User: What is the target, and where is the site?

Advisor: It is a Lachnospiraceae protein annotated as containing a co-chaperone DjlA N-terminal domain, and the sequence may cover just one domain. The site is mostly helical, with a neighboring stretch of loop and strand.

User: Here is the target sequence: MLKDDYIMRMINEMIHAVLVLLLGKDSENGEKLELPEVTEDNTFQKLIAMAGEGQINEAENMLWDLLEDNEIKYFQMALLFYDYLNDLDDDVLEQGDFSREEIADGLARVMKLYGYEDMARTFLI

And here is the starting binder, a nanobody: QVQLQESGGGLVQAGGSLRLSCAASGSDSGPDLMGWYRQAPGKQREFVAISFESPTIYAGSVKGRFTISRDNAKNTVYLQMNSLEPEDTAVYYCNVVLRYYLYWGQGTQVTVSA

Folding the sequences together gives this model.
Amino acid sequence: MLKDDYIMRMINEMIHAVLVLLLGKDSENGEKLELPEVTEDNTFQKLIAMAGEGQINEAENMLWDLLEDNEIKYFQMALLFYDYLNDLDDDVLEQGDFSREEIADGLARVMKLYGYEDMARTFLI
Amino acid sequence: QVQLQESGGGLVQAGGSLRLSCAASGSDSGPDLMGWYRQAPGKQREFVAISFESPTIYAGSVKGRFTISRDNAKNTVYLQMNSLEPEDTAVYYCNVVLRYYLYWGQGTQVTVSA
Repeated sequence: MLKDDYIMRMINEMIHAVLVLLLGKDSENGEKLELPEVTEDNTFQKLIAMAGEGQINEAENMLWDLLEDNEIKYFQMALLFYDYLNDLDDDVLEQGDFSREEIADGLARVMKLYGYEDMARTFLI
Repeated sequence: QVQLQESGGGLVQAGGSLRLSCAASGSDSGPDLMGWYRQAPGKQREFVAISFESPTIYAGSVKGRFTISRDNAKNTVYLQMNSLEPEDTAVYYCNVVLRYYLYWGQGTQVTVSA
């Protein structure tokens, strides 16, 4: 319980930090930090639906196939995917054969892939 | 509507120090994130520091020289800037994030002379 609360907070803070770093330099005052091009994407919606139905490892595998293209859209998609997983109840994660440590590990690997390894290390300690 | 008020900027010689302050008002709850960006003439706005409840993150160019801190009772973030260099000359902007909304202050000028 205490360990899970810590991991959930670290994941949330890491995602928020990257979103601020990606969007903050160009954002206007009062602008919502949102990614409509990602959230409205059919592939993203499929990933979220799969994960919500318990096919979490399968959804993560599909996501990682996309990340091989090294495009910023897919980095943003990964951030929102792990944010969604972090919001799932423990029971849903367990039924999907997944853990909060695996969320943190997956997010850290995405961060490393896109050049944010130093920031990921800050949150994982 | 969140409002941010920066203070503490000014003119200082290289090697000197300044402390910036930013007070947030107009929100029923404290901000999730408070941070600092800066913009030098002719350049894009760049990240300086972000303060969460637990970790702090710094841009590489300021790490070890700048320290961000928060006073949550006052909804205020500070930036202690030591060992200032002329390259630190910029307008410094406070920012906060509340429920995925990003808010900026008006900026405070920091000028570091050789």

How firm is the evidence?

Advisor: All structures and outcomes here are predicted, and none is measured. The starting nanobody has no reliable placement on the target. Each mutant is built on and compared with the parent, the best design so far. Numbering runs sequentially along each chain, without an antibody scheme.

User: What does Y101F do in the binder's CDR3?

Advisor: Computed binding goes down. The substitution removes a hydroxyl and keeps the ring, but neither design docks convincingly, so contacts cannot explain the difference. The starting design remains the parent.

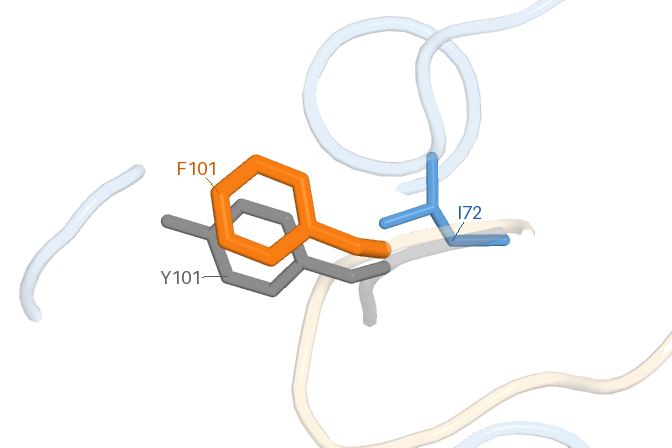
Y101F near target I72, with the old binder laid onto the new pose, the old side chain gray, the new one orange and target residues blue. Here and below, any dashes link polar atoms that lie close in one sampled model; the text follows the consensus of the predictions, so the two can differ.

User: What about S54T in CDR2?

Advisor: Computed binding goes up, and this mutant becomes the parent. Where the serine had no dependable position, the threonine just grazes target R9. That touch explains little, though the added methyl may help settle the loop while preserving the hydroxyl.

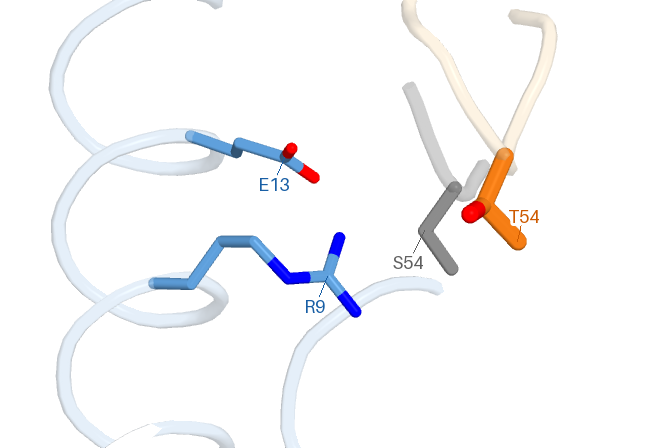
S54T, shown with target R9 and E13.

User: And P55V, next door?

Advisor: It sends computed binding down. The parent's proline rests against target T122 and F123, whereas the valine mutant has no trustworthy pose. Valine is also nonpolar, so its branched shape may be the difficulty. The proline stays.

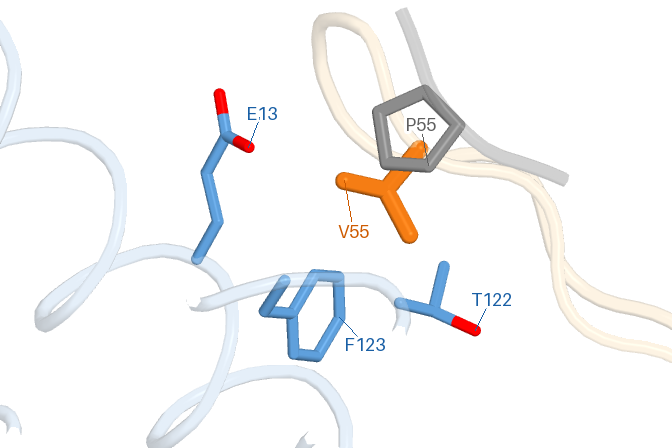
P55V beside target E13, T122 and F123.

User: How does P55A compare?

Advisor: Computed binding goes up, so P55A joins S54T in the parent. Alanine keeps proline's contact with target T122 but gives up F123. Elsewhere, binder R45 gains a hydrogen bond to the backbone of target S27, and binder L102 leaves target G24. Taken with the valine result, this suggests that a small, unbranched side chain lets the nanobody seat itself better.

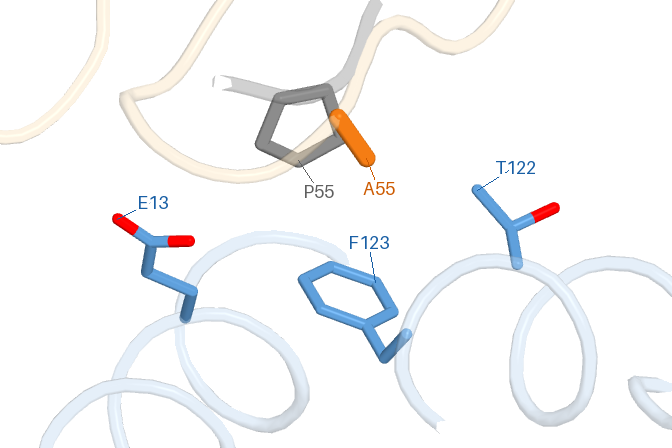
P55A beside target E13, T122 and F123.

User: What happens with Y101D in CDR3?

Advisor: Computed binding goes down sharply. In this parent, Y101 lies against target K32, and with aspartate the model cannot place the binder reliably. An acid might seem a natural partner for lysine, but the broad ring probably offers packing that a short carboxylate cannot. Tyrosine is kept.

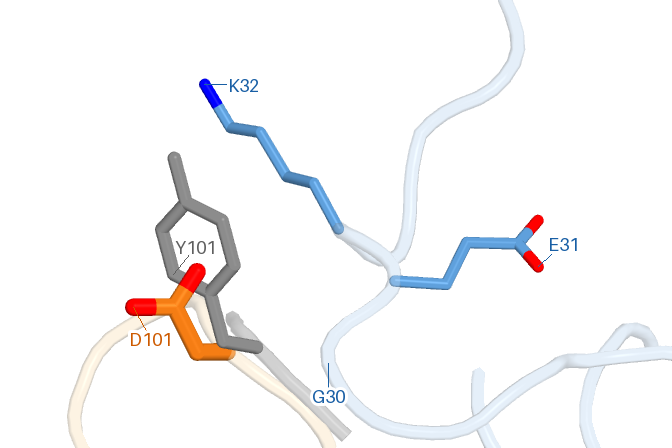
Y101D laid onto the parent's pose, with target G30, E31 and K32.

User: And the longer acid, Y101E?

Advisor: Again computed binding goes far down, and the parent stands. No credible pose replaces the one with tyrosine on target K32. Extra reach does not help, so aspartate's shortness is unlikely to be the whole explanation.

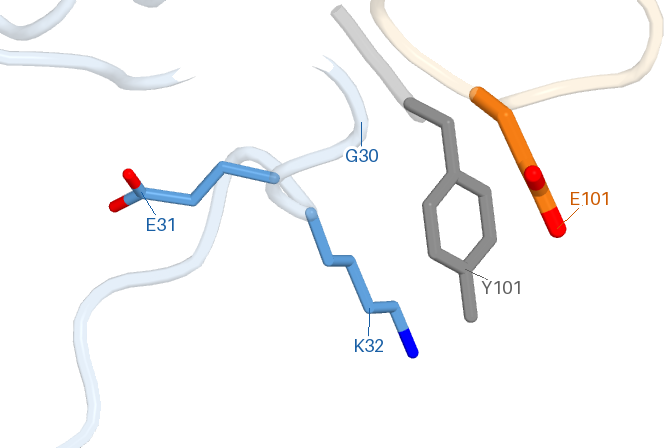
Y101E overlaid on the parent's pose, near target G30, E31 and K32.

User: What about a nonpolar side chain there, Y101I?

Advisor: This also takes computed binding a long way down, and it is dropped. The docking becomes uncertain even without an added charge. Branched isoleucine presumably cannot reproduce the flat face that tyrosine presents to target K32.

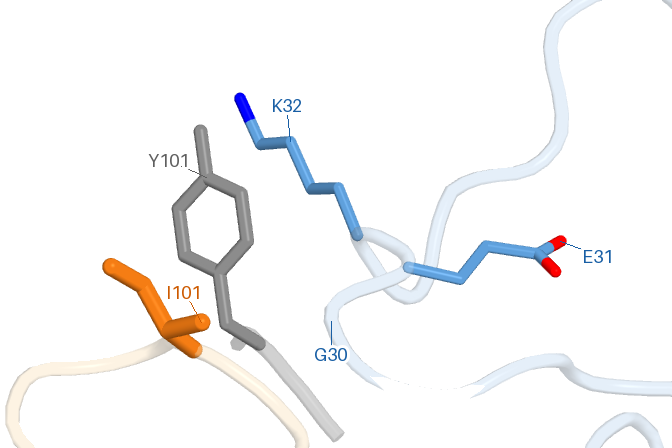
Y101I set onto the parent's pose, with target G30, E31 and K32.

User: How does F52Y fare in CDR2?

Advisor: Computed binding goes down steeply, so phenylalanine stays. F52 packs against target E13, A17 and F123, while the mutant has no settled position. The only addition is a hydroxyl, which may crowd this patch or be buried without a hydrogen-bonding partner.

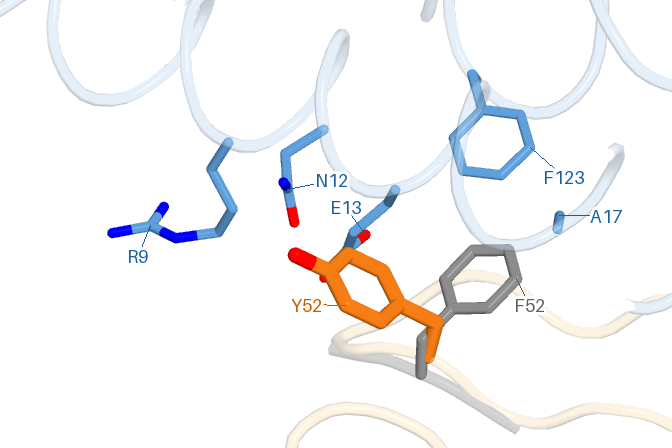
F52Y on the parent's pose, among target R9, N12, E13, A17 and F123.

User: What does Y100G do in CDR3?

Advisor: It drives computed binding far down. The parent's Y100 packs on target H16, hydrogen bonds to target D83 and pairs backbone to backbone with target L33. With glycine, no reliable pose remains. Losing the ring removes packing, and the added flexibility may also loosen the backbone pairing. The parent is unchanged.

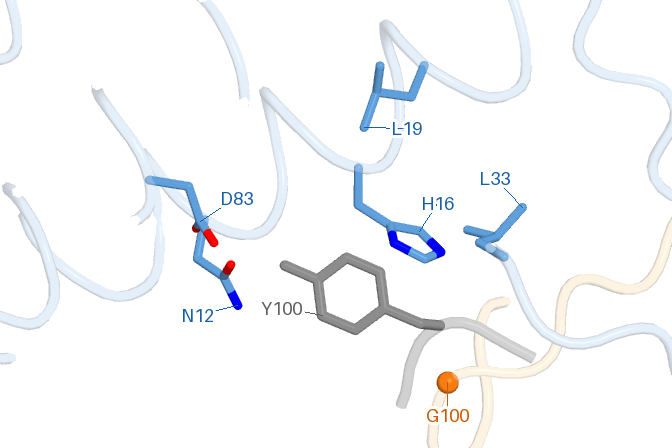
Y100G with target N12, H16, L19, L33 and D83.

User: And T54N, back in CDR2?

Advisor: Computed binding goes down by a wide margin, and threonine is retained. In the current parent, T54 hydrogen bonds to target E13 through both backbone and side chain. Asparagine can donate hydrogen bonds too, yet this mutant does not dock with confidence. Its longer amide probably misses the geometry of threonine's hydroxyl.

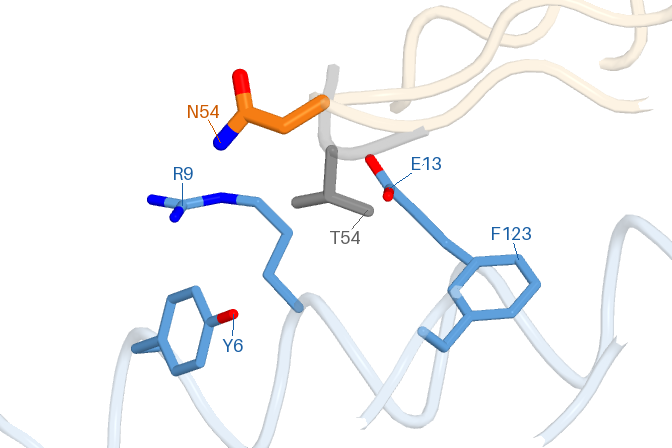
T54N laid onto the parent's pose, with target Y6, R9, E13 and F123.

User: What comes of L102Y in CDR3?

Advisor: Computed binding goes down heavily. Binder L102 packs on target L33, and its backbone hydrogen bonds to the backbones of target G30 and E31, much as adjacent strands do. Tyrosine leaves the placement unresolved, perhaps because its ring is too bulky to allow that close approach. The substitution is discarded.

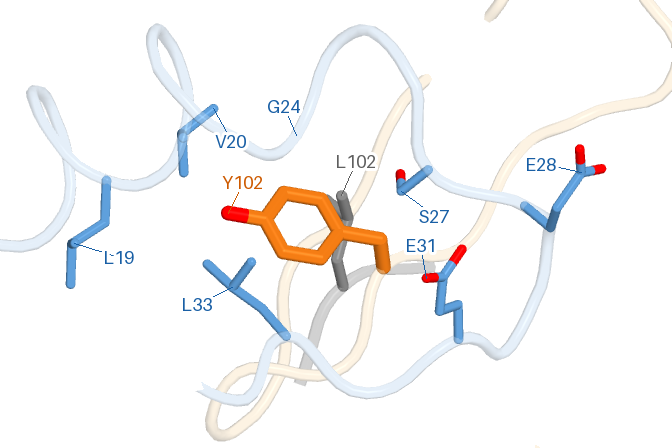
L102Y amid target L19, V20, G24, S27, E28, E31 and L33.

User: How about Y100F?

Advisor: Computed binding goes down, though less than with glycine. Phenylalanine preserves the packing on target H16 and the backbone pairing with target L33, but lacks the hydroxyl that bonds to target D83. The ring thus appears to sustain the pose, with the hydroxyl adding something in this parent. Y100 stays.

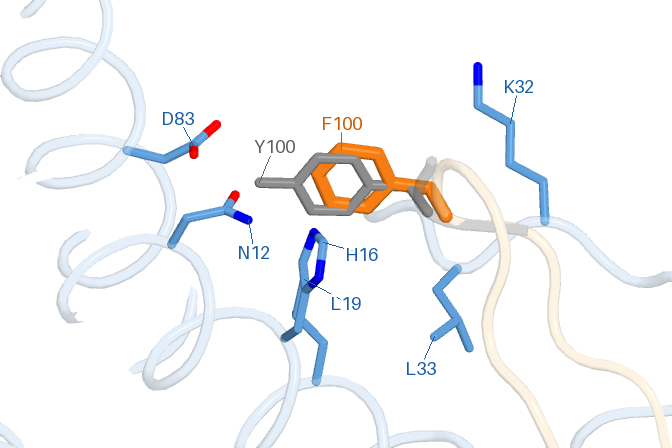
Y100F with target N12, H16, L19, K32, L33 and D83.

User: What does V97S do, earlier in CDR3?

Advisor: Up goes computed binding, and V97S is carried forward. Valine packs on target L33, whereas serine hydrogen bonds to target H16, plausibly giving that histidine a better-suited partner. Binder W104 also trades a hydrogen bond to the backbone of target S27 for one to its side chain. Binder Y100 loses its bond to target D83, so that bond is evidently not indispensable.

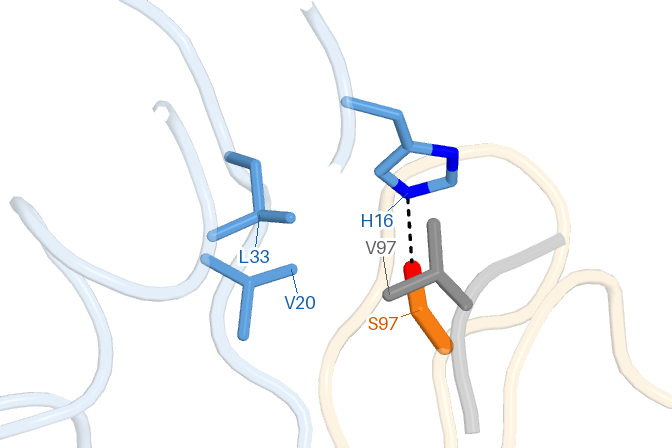
V97S near target H16, V20 and L33.

User: And L102N?

Advisor: Computed binding goes up, making this the new parent. Asparagine keeps leucine's backbone pairing with target G30 and E31 and its packing on target L33, and adds a hydrogen bond to target S27. Binder W104 now packs on target K25 and regains its bond to the S27 backbone. A polar side chain of roughly leucine's size seems to suit this loop.

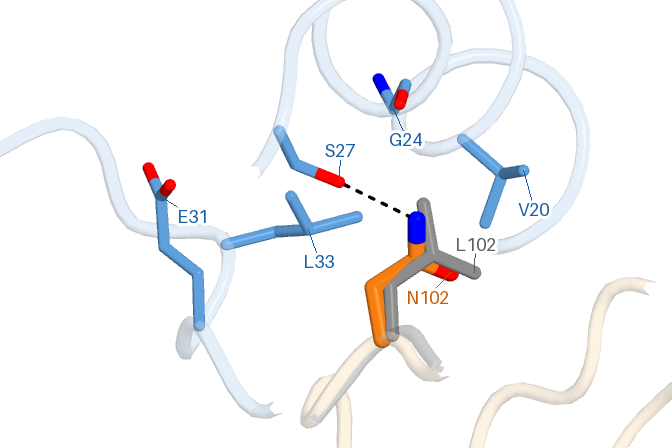
L102N with target V20, G24, S27, E31 and L33.

User: What about N102W at the same position?

Advisor: With tryptophan, computed binding goes far down, so asparagine remains. The parent's contacts with target S27, G30, E31 and L33 give way to an uncertain pose. Together with the tyrosine mutant, this suggests there is little room for a large ring.

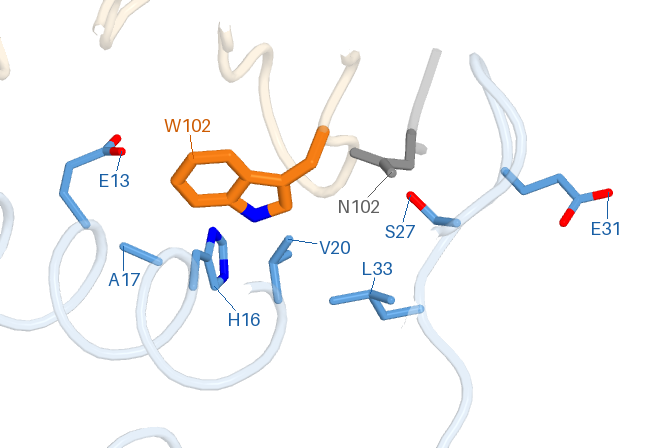
N102W with target E13, H16, A17, V20, S27, E31 and L33.

User: How does Y101R turn out?

Advisor: Computed binding goes down markedly, and the parent holds. Tyrosine still lies on target K32, while the arginine mutant cannot be placed dependably. Charge repulsion could contribute, but acids lose here too, as do isoleucine and, in the starting design, phenylalanine. The likelier common cause is that none supplies both tyrosine's ring and its hydroxyl.

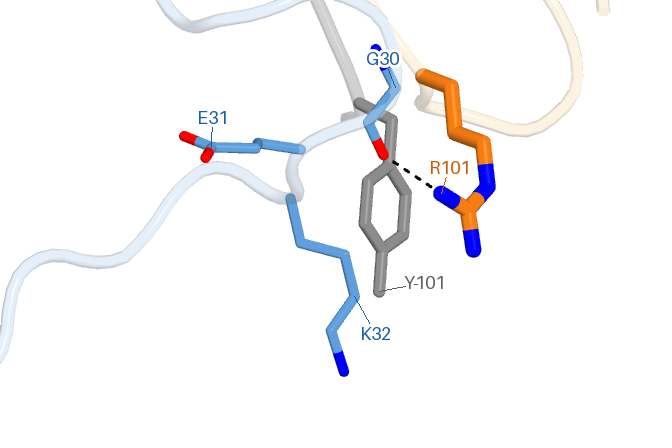
Y101R near target G30, E31 and K32.

User: And Y100I?

Advisor: It pulls computed binding far down and is not kept. Y100 now packs on target H16 and L19 while pairing with the backbone of target L33. Isoleucine, like glycine, yields no convincing pose. Since phenylalanine does preserve one, aromatic shape seems to matter more than nonpolar character alone.

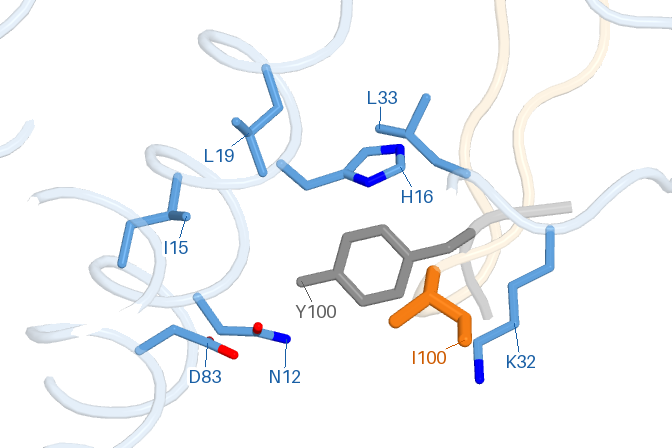
Y100I among target N12, I15, H16, L19, K32, L33 and D83.

User: What does F52L do in CDR2?

Advisor: Computed binding goes up, and the parent takes on F52L. Leucine keeps phenylalanine's packing on target E13 and A17 but loses F123. New packing appears elsewhere: binder L33 on target A17, binder T54 on target Y6, and binder S97 on target H16. A smaller nonpolar residue may let the surfaces close up, which also fits the loss with the larger tyrosine.

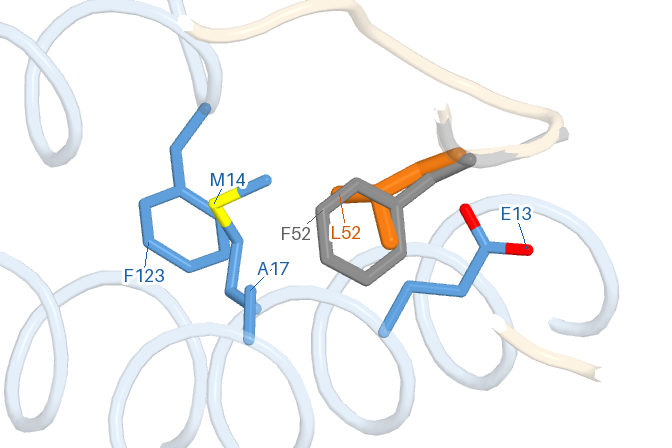
F52L with target E13, M14, A17 and F123.

User: What about its neighbor, E53Y?

Advisor: This moves computed binding up, and it is kept. Binder E53 sits close to target E13, putting like charges together. Tyrosine removes that pairing, retains the backbone hydrogen bond to E13 and packs on target Y6 and R9. Binder T54 also gains packing on target M10. Charge relief and new packing probably both help, though this mutant cannot separate them.

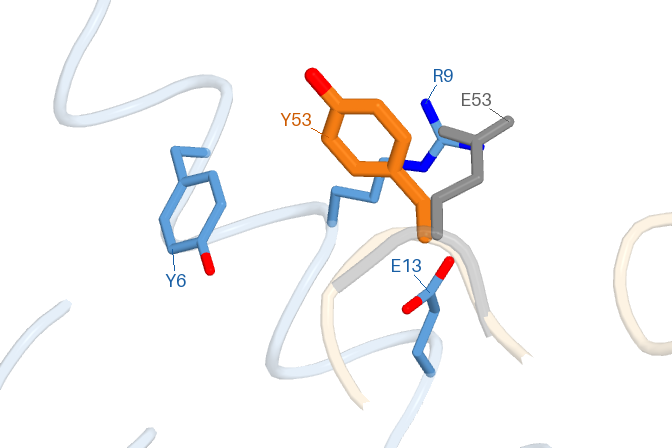
E53Y beside target Y6, R9 and E13.

User: Which design is best overall?

Advisor: The one carrying F52L+E53Y+S54T+P55A+V97S+L102N. Its computed binding is far above that of the start, and its predicted interface is confident.

Its sequence is: QVQLQESGGGLVQAGGSLRLSCAASGSDSGPDLMGWYRQAPGKQREFVAISLYTATIYAGSVKGRFTISRDNAKNTVYLQMNSLEPEDTAVYYCNVSLRYYNYWGQGTQVTVSA

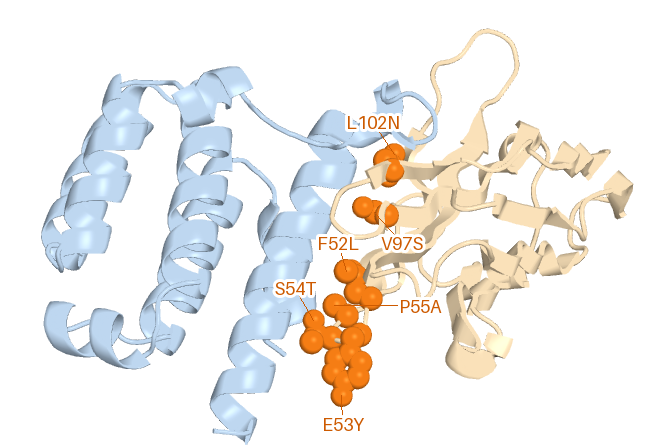
The whole final complex, with the target pale blue, the binder pale orange and side chains that differ from the start as orange spheres.

User: So what does this target want from a binder?

Advisor: The predictions favor a CDR2 that fits closely around target E13 and the nearby helical surface. That means a medium nonpolar leucine at binder position 52, a neutral tyrosine at 53 against target Y6 and R9, a threonine at 54 hydrogen bonding to E13, and a small alanine at 55. In the final model, binder L52 and A55 both touch target F123 again.

In CDR3, they favor backbone pairing with target G30, E31 and L33, supported by tyrosines at binder position 100, on target H16 and L19, and 101, on target K32. Compact polar side chains supply hydrogen bonds, from binder S97 to target H16 and from binder N102 to target S27.

Other binder residues complete the modelled interface, though no substitution tests them. These include D32 and L33 in CDR1 on target H16, F47 and I50 on target L21, I57 on target M119 and F123, and Y37, Q44 and W104 around target K25.

On the binder, the predictions argue against an acid at 53, tyrosine at 52, asparagine at 54, valine at 55, large rings at 102, and giving up either tyrosine at 100 or 101.